# Nanobody variants against a DUF4442 domain-containing protein

A leucine in a surface loop marks this site on a DUF4442 domain-containing protein from Gammaproteobacteria. Two consecutive tyrosines and several strands extend the surface around it.

Target sequence: MLETLAPYYCEVSIKKHAAVLNHLDTIHAIAICNLAELAAGTMTDASVPKTHSWILKGMQVEYLKKATTDLRAIATPTKLNIEWHEIAEYQVNVEVLDMAQETVCRALITMWVSPKKKKINKRA

Starting nanobody: QLQLVESGGGLVQAGGSMRLSCAASGTIIRYLMGWHRQAPGKQRELVAKIIKSATNYDDSVKGRFTISRDNTKNTVYLQMNSLKVEDTAVYYCAALPMSPGAETYWGQGTQVTVSS

The predicted pose of the binder on its target:
Amino acid sequence: MLETLAPYYCEVSIKKHAAVLNHLDTIHAIAICNLAELAAGTMTDASVPKTHSWILKGMQVEYLKKATTDLRAIATPTKLNIEWHEIAEYQVNVEVLDMAQETVCRALITMWVSPKKKKINKRA
Amino acid sequence: QLQLVESGGGLVQAGGSMRLSCAASGTIIRYLMGWHRQAPGKQRELVAKIIKSATNYDDSVKGRFTISRDNTKNTVYLQMNSLKVEDTAVYYCAALPMSPGAETYWGQGTQVTVSS
């Protein structure tokens, strides 16, 4: 569920329910990864200039504690020194929080951002 | 154009505390705000960032530093406790407008020196 979207900020949520639980009654790791990717991708799409395209290049994930409640994932840029014309790689930090505001998962997501190609004109 | 002015830097003994301030020339509500630092011979690195109520910290300062904002004063603060010699650096305030393709605004920096 998309809670908030702005350039450089995205918050998404997932409710604890049967479809996302493992046999230990916690939200399984794949659902947490999908939530983090959704937050990062949605934020990136809202942040890049219209002259650029992006693809997800990679993700590093740390599972810090059991996910026993509804979760929120918050995506923000890893650094504030962003210069789009020079950026080939763009990193997004995602903090996945439980209802006690404790981090259950941390993700570092690398995007490849590049200018869209122009069509080369034929000889006159 | 948003202008940023840092203040509060100086000399402090290890174990001490210091608060940096970053006064902005206009509203900061629609900005991702943060502090970076650059130690001699090192690259500039993120220390802390804040947008809305969400905060994030570099692992080396977590639990010791706190970023906060006062939207009525258009000011961002960095409270630094339990200072270590390795915290010695020039600290820069940064503001990233919440618009696609935005360019970051930087302050001039304030020196923080932690002596043993």

Every structure here is predicted, and every binding outcome is inferred from those models rather than measured. Numbering is sequential along each chain and follows no antibody scheme.

At the start, binder Leu32, His36, Lys49 and Ala94 surround that leucine, target Leu80, while CDR2 meets target Tyr9 and CDR3 meets target Tyr8. Each variant carries a binder mutation and is compared with the reference, the best design so far.

## 1. Threonine 104 to proline

Changing threonine 104 to proline in CDR3 leaves computed binding about the same. Threonine hydrogen-bonds to the backbone of target Leu80, whereas proline rests against Leu80 and Asn81. Binder Ala102 gains packing with target Tyr8 and a backbone hydrogen bond to Trp84, which may compensate. The mutation is not kept.

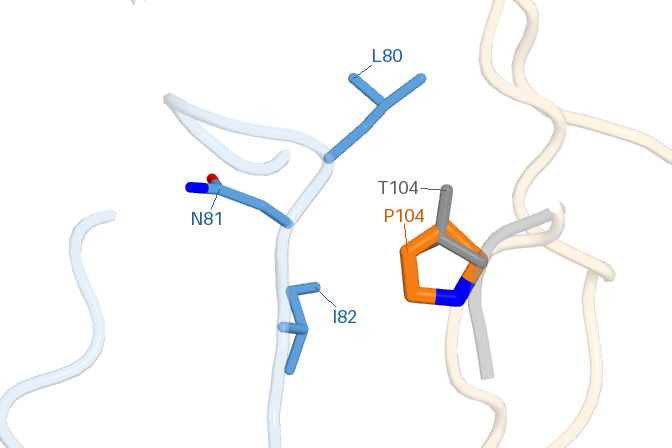
Threonine 104 to proline, with the old side chain gray, the new one orange, and target Leu80, Asn81 and Ile82 blue. In every panel, a dashed line is a polar contact in that particular model; the text follows the consensus of the predictions, so the two can differ.

## 2. Leucine 32 to lysine

The calculation strongly disfavors leucine 32 to lysine in CDR1. Leucine contacts target Pro77 and Leu80, and the variant has no reliable pose. Burying a charge against these nonpolar residues is probably costly.

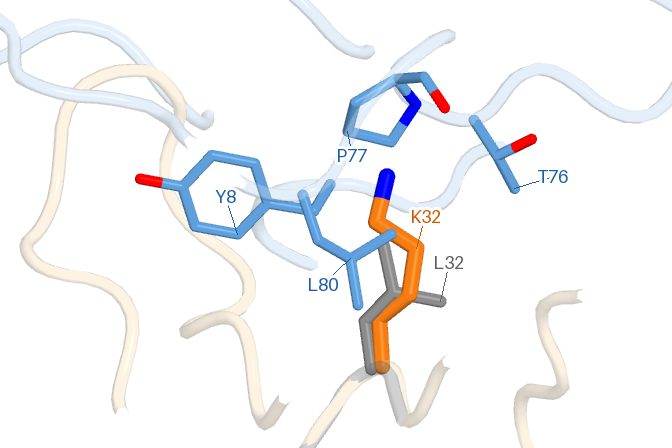
Leucine 32 to lysine, overlaid on the reference pose near target Pro77 and Leu80.

## 3. Alanine 102 to threonine

Predicted binding is essentially unchanged by alanine 102 to threonine in CDR3. The residue keeps its backbone hydrogen bond to target Tyr8 and adds bonds to Tyr8 and Trp84. CDR3 also gains contact with target Ile82 and Glu83, but binder Lys52 leaves target Tyr9, possibly cancelling the benefit. Alanine stays.

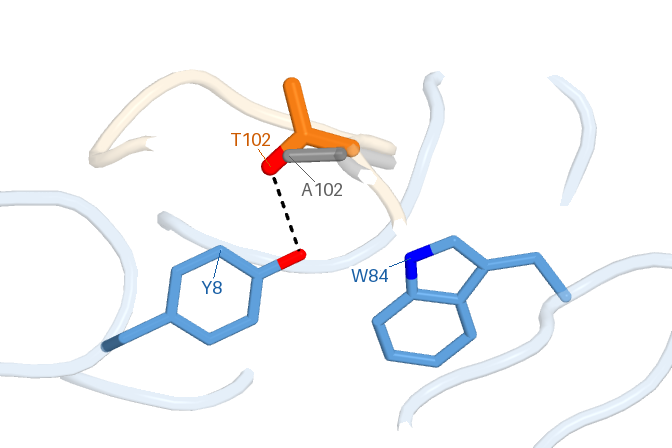
Alanine 102 to threonine, with target Tyr8 and Trp84.

## 4. Leucine 32 to phenylalanine

With leucine 32 to phenylalanine, computed binding goes down sharply. No dependable arrangement replaces leucine's fit against target Pro77 and Leu80. Phenylalanine is also hydrophobic, so shape seems to matter here as well as polarity.

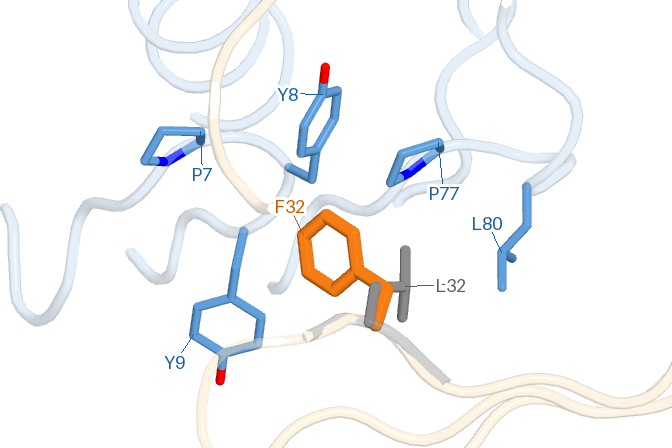
Leucine 32 to phenylalanine, overlaid on the reference pose near target Tyr8, Pro77 and Leu80.

## 5. Threonine 104 to glutamate

Mutating threonine 104 to glutamate is expected to reduce affinity greatly. Threonine bonds to the backbone of target Leu80, while the variant cannot be placed with confidence. Since proline is tolerated without that bond, glutamate's length or charge is the likelier problem.

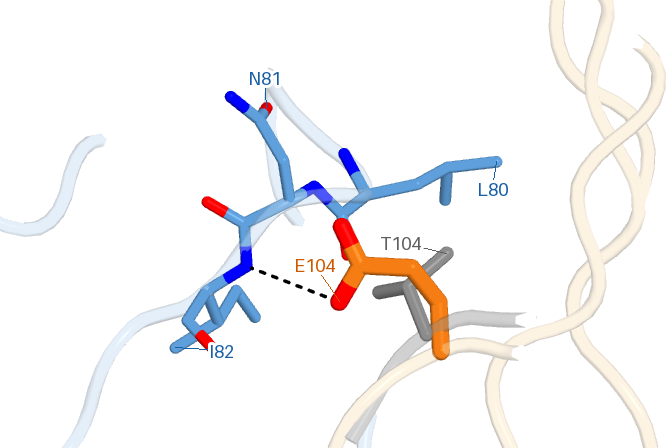
Threonine 104 to glutamate, beside target Leu80, Asn81 and Ile82.

## 6. Lysine 52 to glycine

The modelled interaction gets weaker with lysine 52 to glycine in CDR2. Lysine lies against target Tyr9. With glycine the binder adopts a different pose, in which this residue only grazes target Thr76, Pro77 and Asn93. The lysine may therefore help orient the binder.

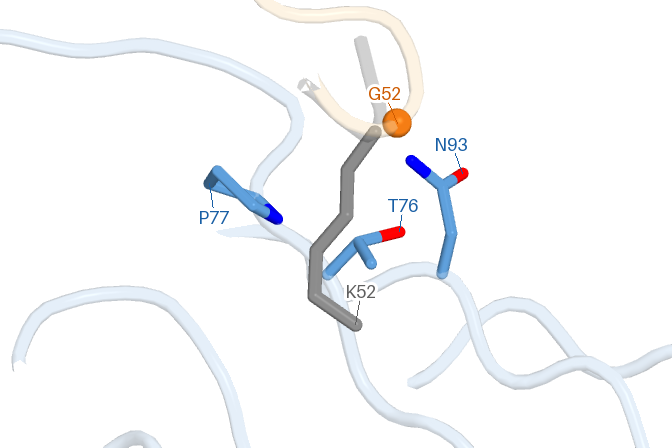
Lysine 52 to glycine, with the reference overlaid on the new pose near target Thr76, Pro77 and Asn93.

## 7. Lysine 52 to valine

For lysine 52 to valine, predicted binding is much weaker. The pose becomes uncertain, perhaps because a short, branched side chain cannot lie along target Tyr9 as lysine's long chain can.

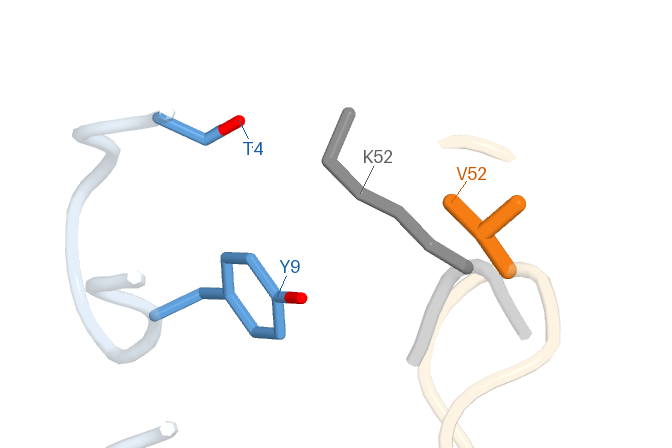
Lysine 52 to valine, overlaid on the reference pose near target Thr4 and Tyr9.

## 8. Lysine 52 to histidine

Changing lysine 52 to histidine is heavily disfavored by the calculation. A ring could in principle stack on target Tyr9, but no trustworthy complex emerges. Lysine's reach, flexibility or charge may be what the replacements lack.

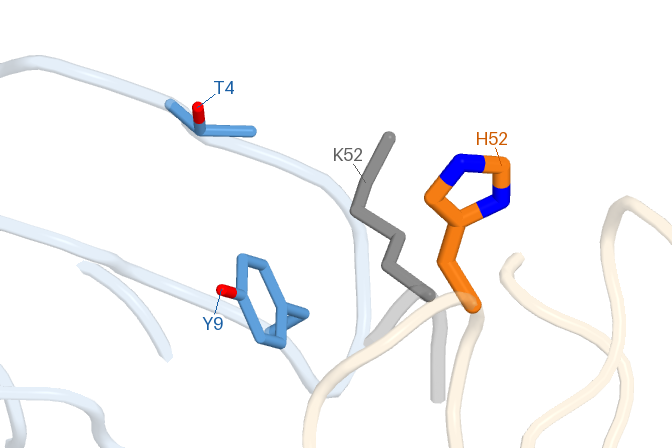
Lysine 52 to histidine, overlaid on the reference pose near target Thr4 and Tyr9.

## 9. Alanine 94 to phenylalanine

At the base of CDR3, alanine 94 to phenylalanine sends computed binding far down. Alanine's methyl group touches target Leu80, and the variant has no settled pose. A large ring plausibly fills the space that Leu80 needs.

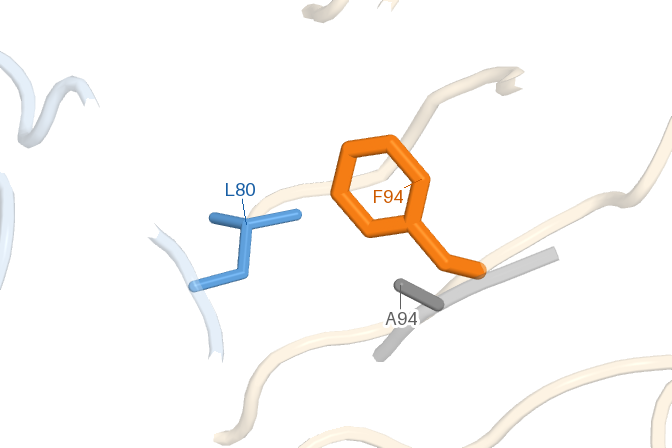
Alanine 94 to phenylalanine, beside target Leu80.

## 10. Isoleucine 51 to valine

Predicted binding is stronger with isoleucine 51 to valine in CDR2. Both residues contact target Tyr9, and the gains appear in CDR3: binder Leu96 and Glu103 reach target Ile82, and the binder's Ala102 backbone bonds to target Trp84. The smaller side chain may let the nanobody settle more closely. This variant becomes the reference.

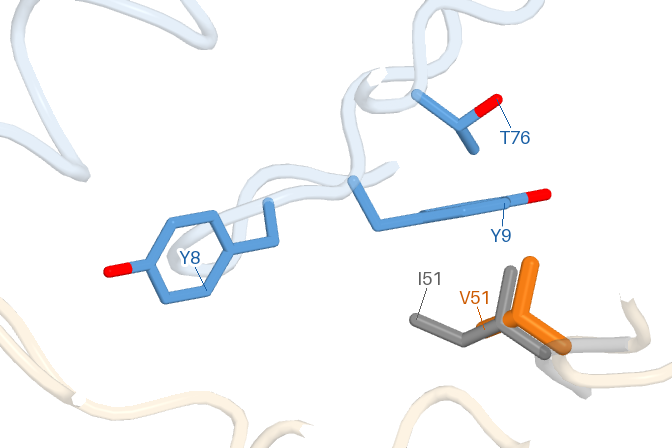
Isoleucine 51 to valine, with target Tyr8, Tyr9 and Thr76.

## 11. Lysine 52 to glycine, alongside Val51

In the new reference, lysine 52 to glycine makes the modelled interaction much weaker. Glycine gives up target Tyr9 without finding a stable partner, and binder Leu32 loses target Pro77. The disturbance thus appears to spread beyond CDR2.

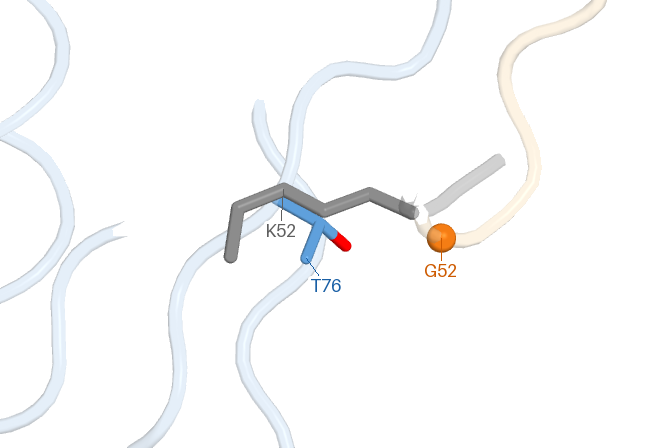
Lysine 52 to glycine, with the reference overlaid on the new pose near target Thr76.

## 12. Lysine 49 to tryptophan

The CDR2 mutation lysine 49 to tryptophan is expected to reduce affinity severely. Lysine hydrogen-bonds to target Thr76 and the Pro77 backbone while touching Leu80. Tryptophan contacts Thr76 and Leu80 but makes neither bond, and binder Thr104 loses a backbone bond with target Ile82. Bulk apparently cannot replace lysine's polar anchoring.

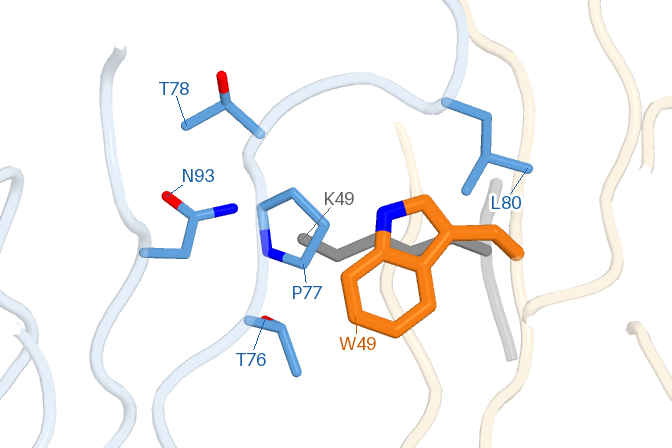
Lysine 49 to tryptophan, with target Thr76, Pro77 and Leu80.

## 13. Glutamate 103 to isoleucine

Computed binding goes down with glutamate 103 to isoleucine in CDR3. Glutamate lies along target Ile82, Glu83 and Trp84 and hydrogen-bonds to the Trp84 backbone. Isoleucine merely brushes Ile82, and binder Thr104 loses its backbone bond to that residue. The carboxylate probably helps hold the loops together.

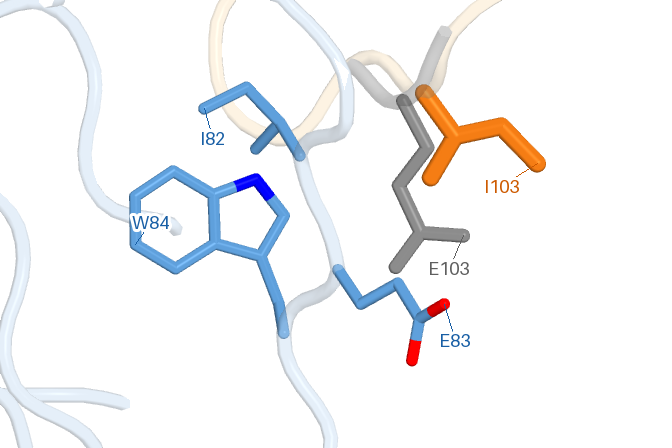
Glutamate 103 to isoleucine, with target Ile82, Glu83 and Trp84.

## 14. Valine 51 to tryptophan

The calculation disfavors valine 51 to tryptophan. The ring keeps contact with target Tyr9, binder Asp59 gains a salt bridge with target Arg106, and binder Met98 and Ser99 engage target Tyr8. However, binder Leu32, Lys52 and Glu103 lose packing against target Tyr8, Tyr9 and Trp84, respectively. The added bulk seems to shift the interface at a net cost.

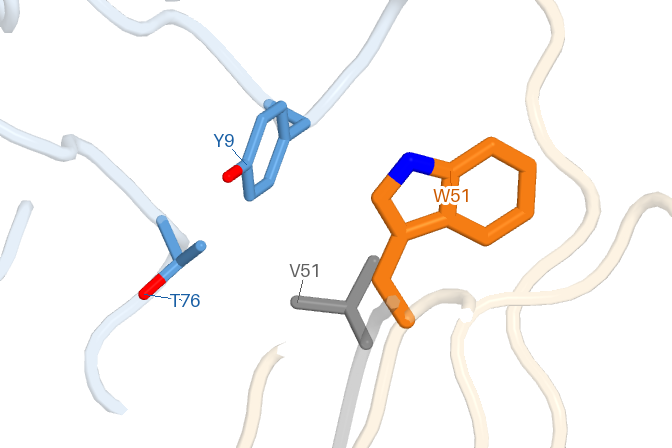
Valine 51 to tryptophan, beside target Tyr9 and Thr76.

## 15. Leucine 32 to methionine

With leucine 32 to methionine, predicted binding is far weaker. In the reference, leucine touches target Tyr8, Pro77 and Leu80, while the variant's placement is unreliable. Methionine is similar in size and also nonpolar, which suggests that compact branching matters.

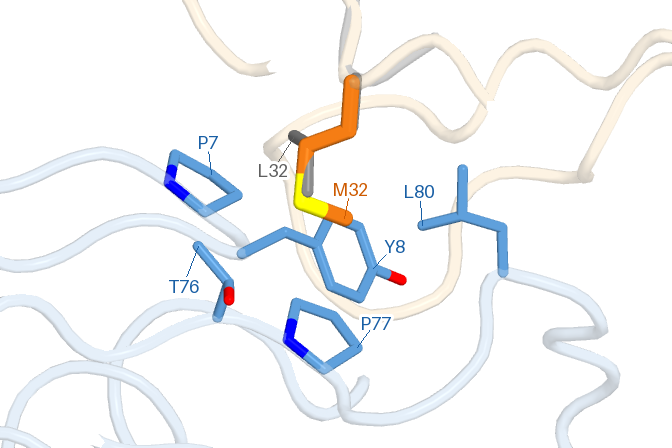
Leucine 32 to methionine, overlaid on the reference pose near target Tyr8, Pro77 and Leu80.

## 16. Leucine 96 to phenylalanine

Changing leucine 96 to phenylalanine in CDR3 greatly weakens the modelled interaction. Leucine sits against target Tyr8 and Ile82, and the variant yields no convincing pose. The rigid ring may be too large for that space.

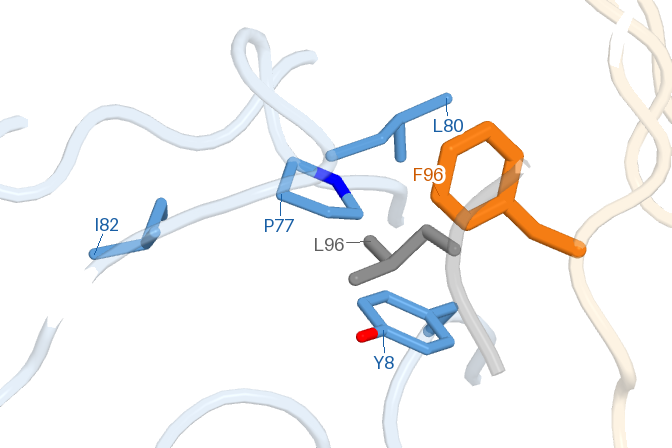
Leucine 96 to phenylalanine, with target Tyr8, Pro77, Leu80 and Ile82.

## 17. Alanine 54 to tyrosine

In CDR2, alanine 54 to tyrosine is expected to enhance affinity. Alanine scarcely reaches target Ile74, whereas tyrosine covers Ile74, Thr76 and Glu95 and hydrogen-bonds to Glu95. Binder Asp59 also gains a salt bridge with target Arg106. A ring with a polar tip seems well matched to this partly polar strand surface. This variant becomes the reference.

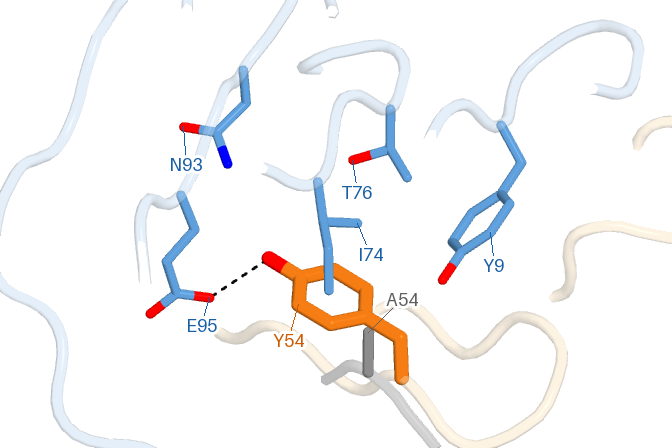
Alanine 54 to tyrosine, with target Ile74, Thr76 and Glu95.

## 18. Leucine 32 to isoleucine

Computed binding holds roughly level with leucine 32 to isoleucine. The residue keeps target Leu80 and trades Thr76 and Pro77 for Tyr8, while binder Tyr54 gains contact with target Tyr9. This tolerance fits a preference for branched aliphatic side chains. The reference retains leucine.

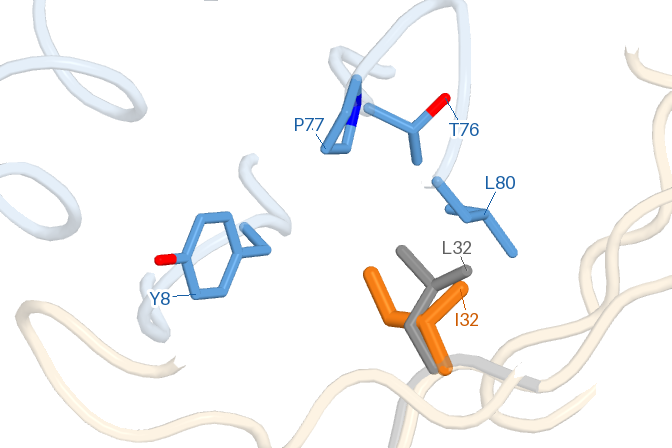
Leucine 32 to isoleucine, with target Tyr8, Thr76, Pro77 and Leu80.

## What this target wants from a binder

The best design is variant 17, which combines isoleucine 51 to valine with alanine 54 to tyrosine. Its predicted binding is far stronger than that of the start, and its interface is modelled with confidence.

Final nanobody: QLQLVESGGGLVQAGGSMRLSCAASGTIIRYLMGWHRQAPGKQRELVAKIVKSYTNYDDSVKGRFTISRDNTKNTVYLQMNSLKVEDTAVYYCAALPMSPGAETYWGQGTQVTVSS

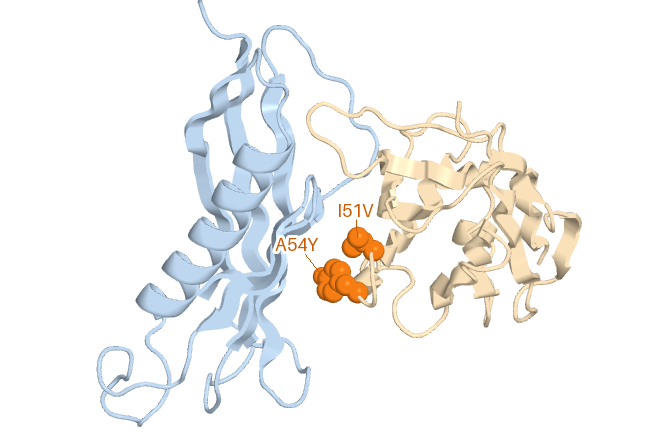
The final complex, with the target pale blue, the binder pale orange and the side chains that differ from the start as orange spheres.

Around target Leu80, the predictions favor a close-fitting set of binder residues: leucine or isoleucine at 32, a small alanine at 94, and Lys49 to bond with target Thr76 and Pro77. In CDR3, they favor Leu96 against target Tyr8 and Ile82, Glu103 bonding to the backbone of target Trp84, and a compact threonine or proline at 104. Binder position 102 accepts alanine or threonine.

At target Tyr9, the models prefer a small valine at binder position 51 beside a long lysine at 52. Position 54 has room for a tyrosine that reaches across the strands to target Glu95.

The calculations argue against large rings at binder positions 32, 49, 51, 94 and 96, lysine or methionine at 32, isoleucine at 103, glutamate at 104, and glycine, valine or histidine at 52.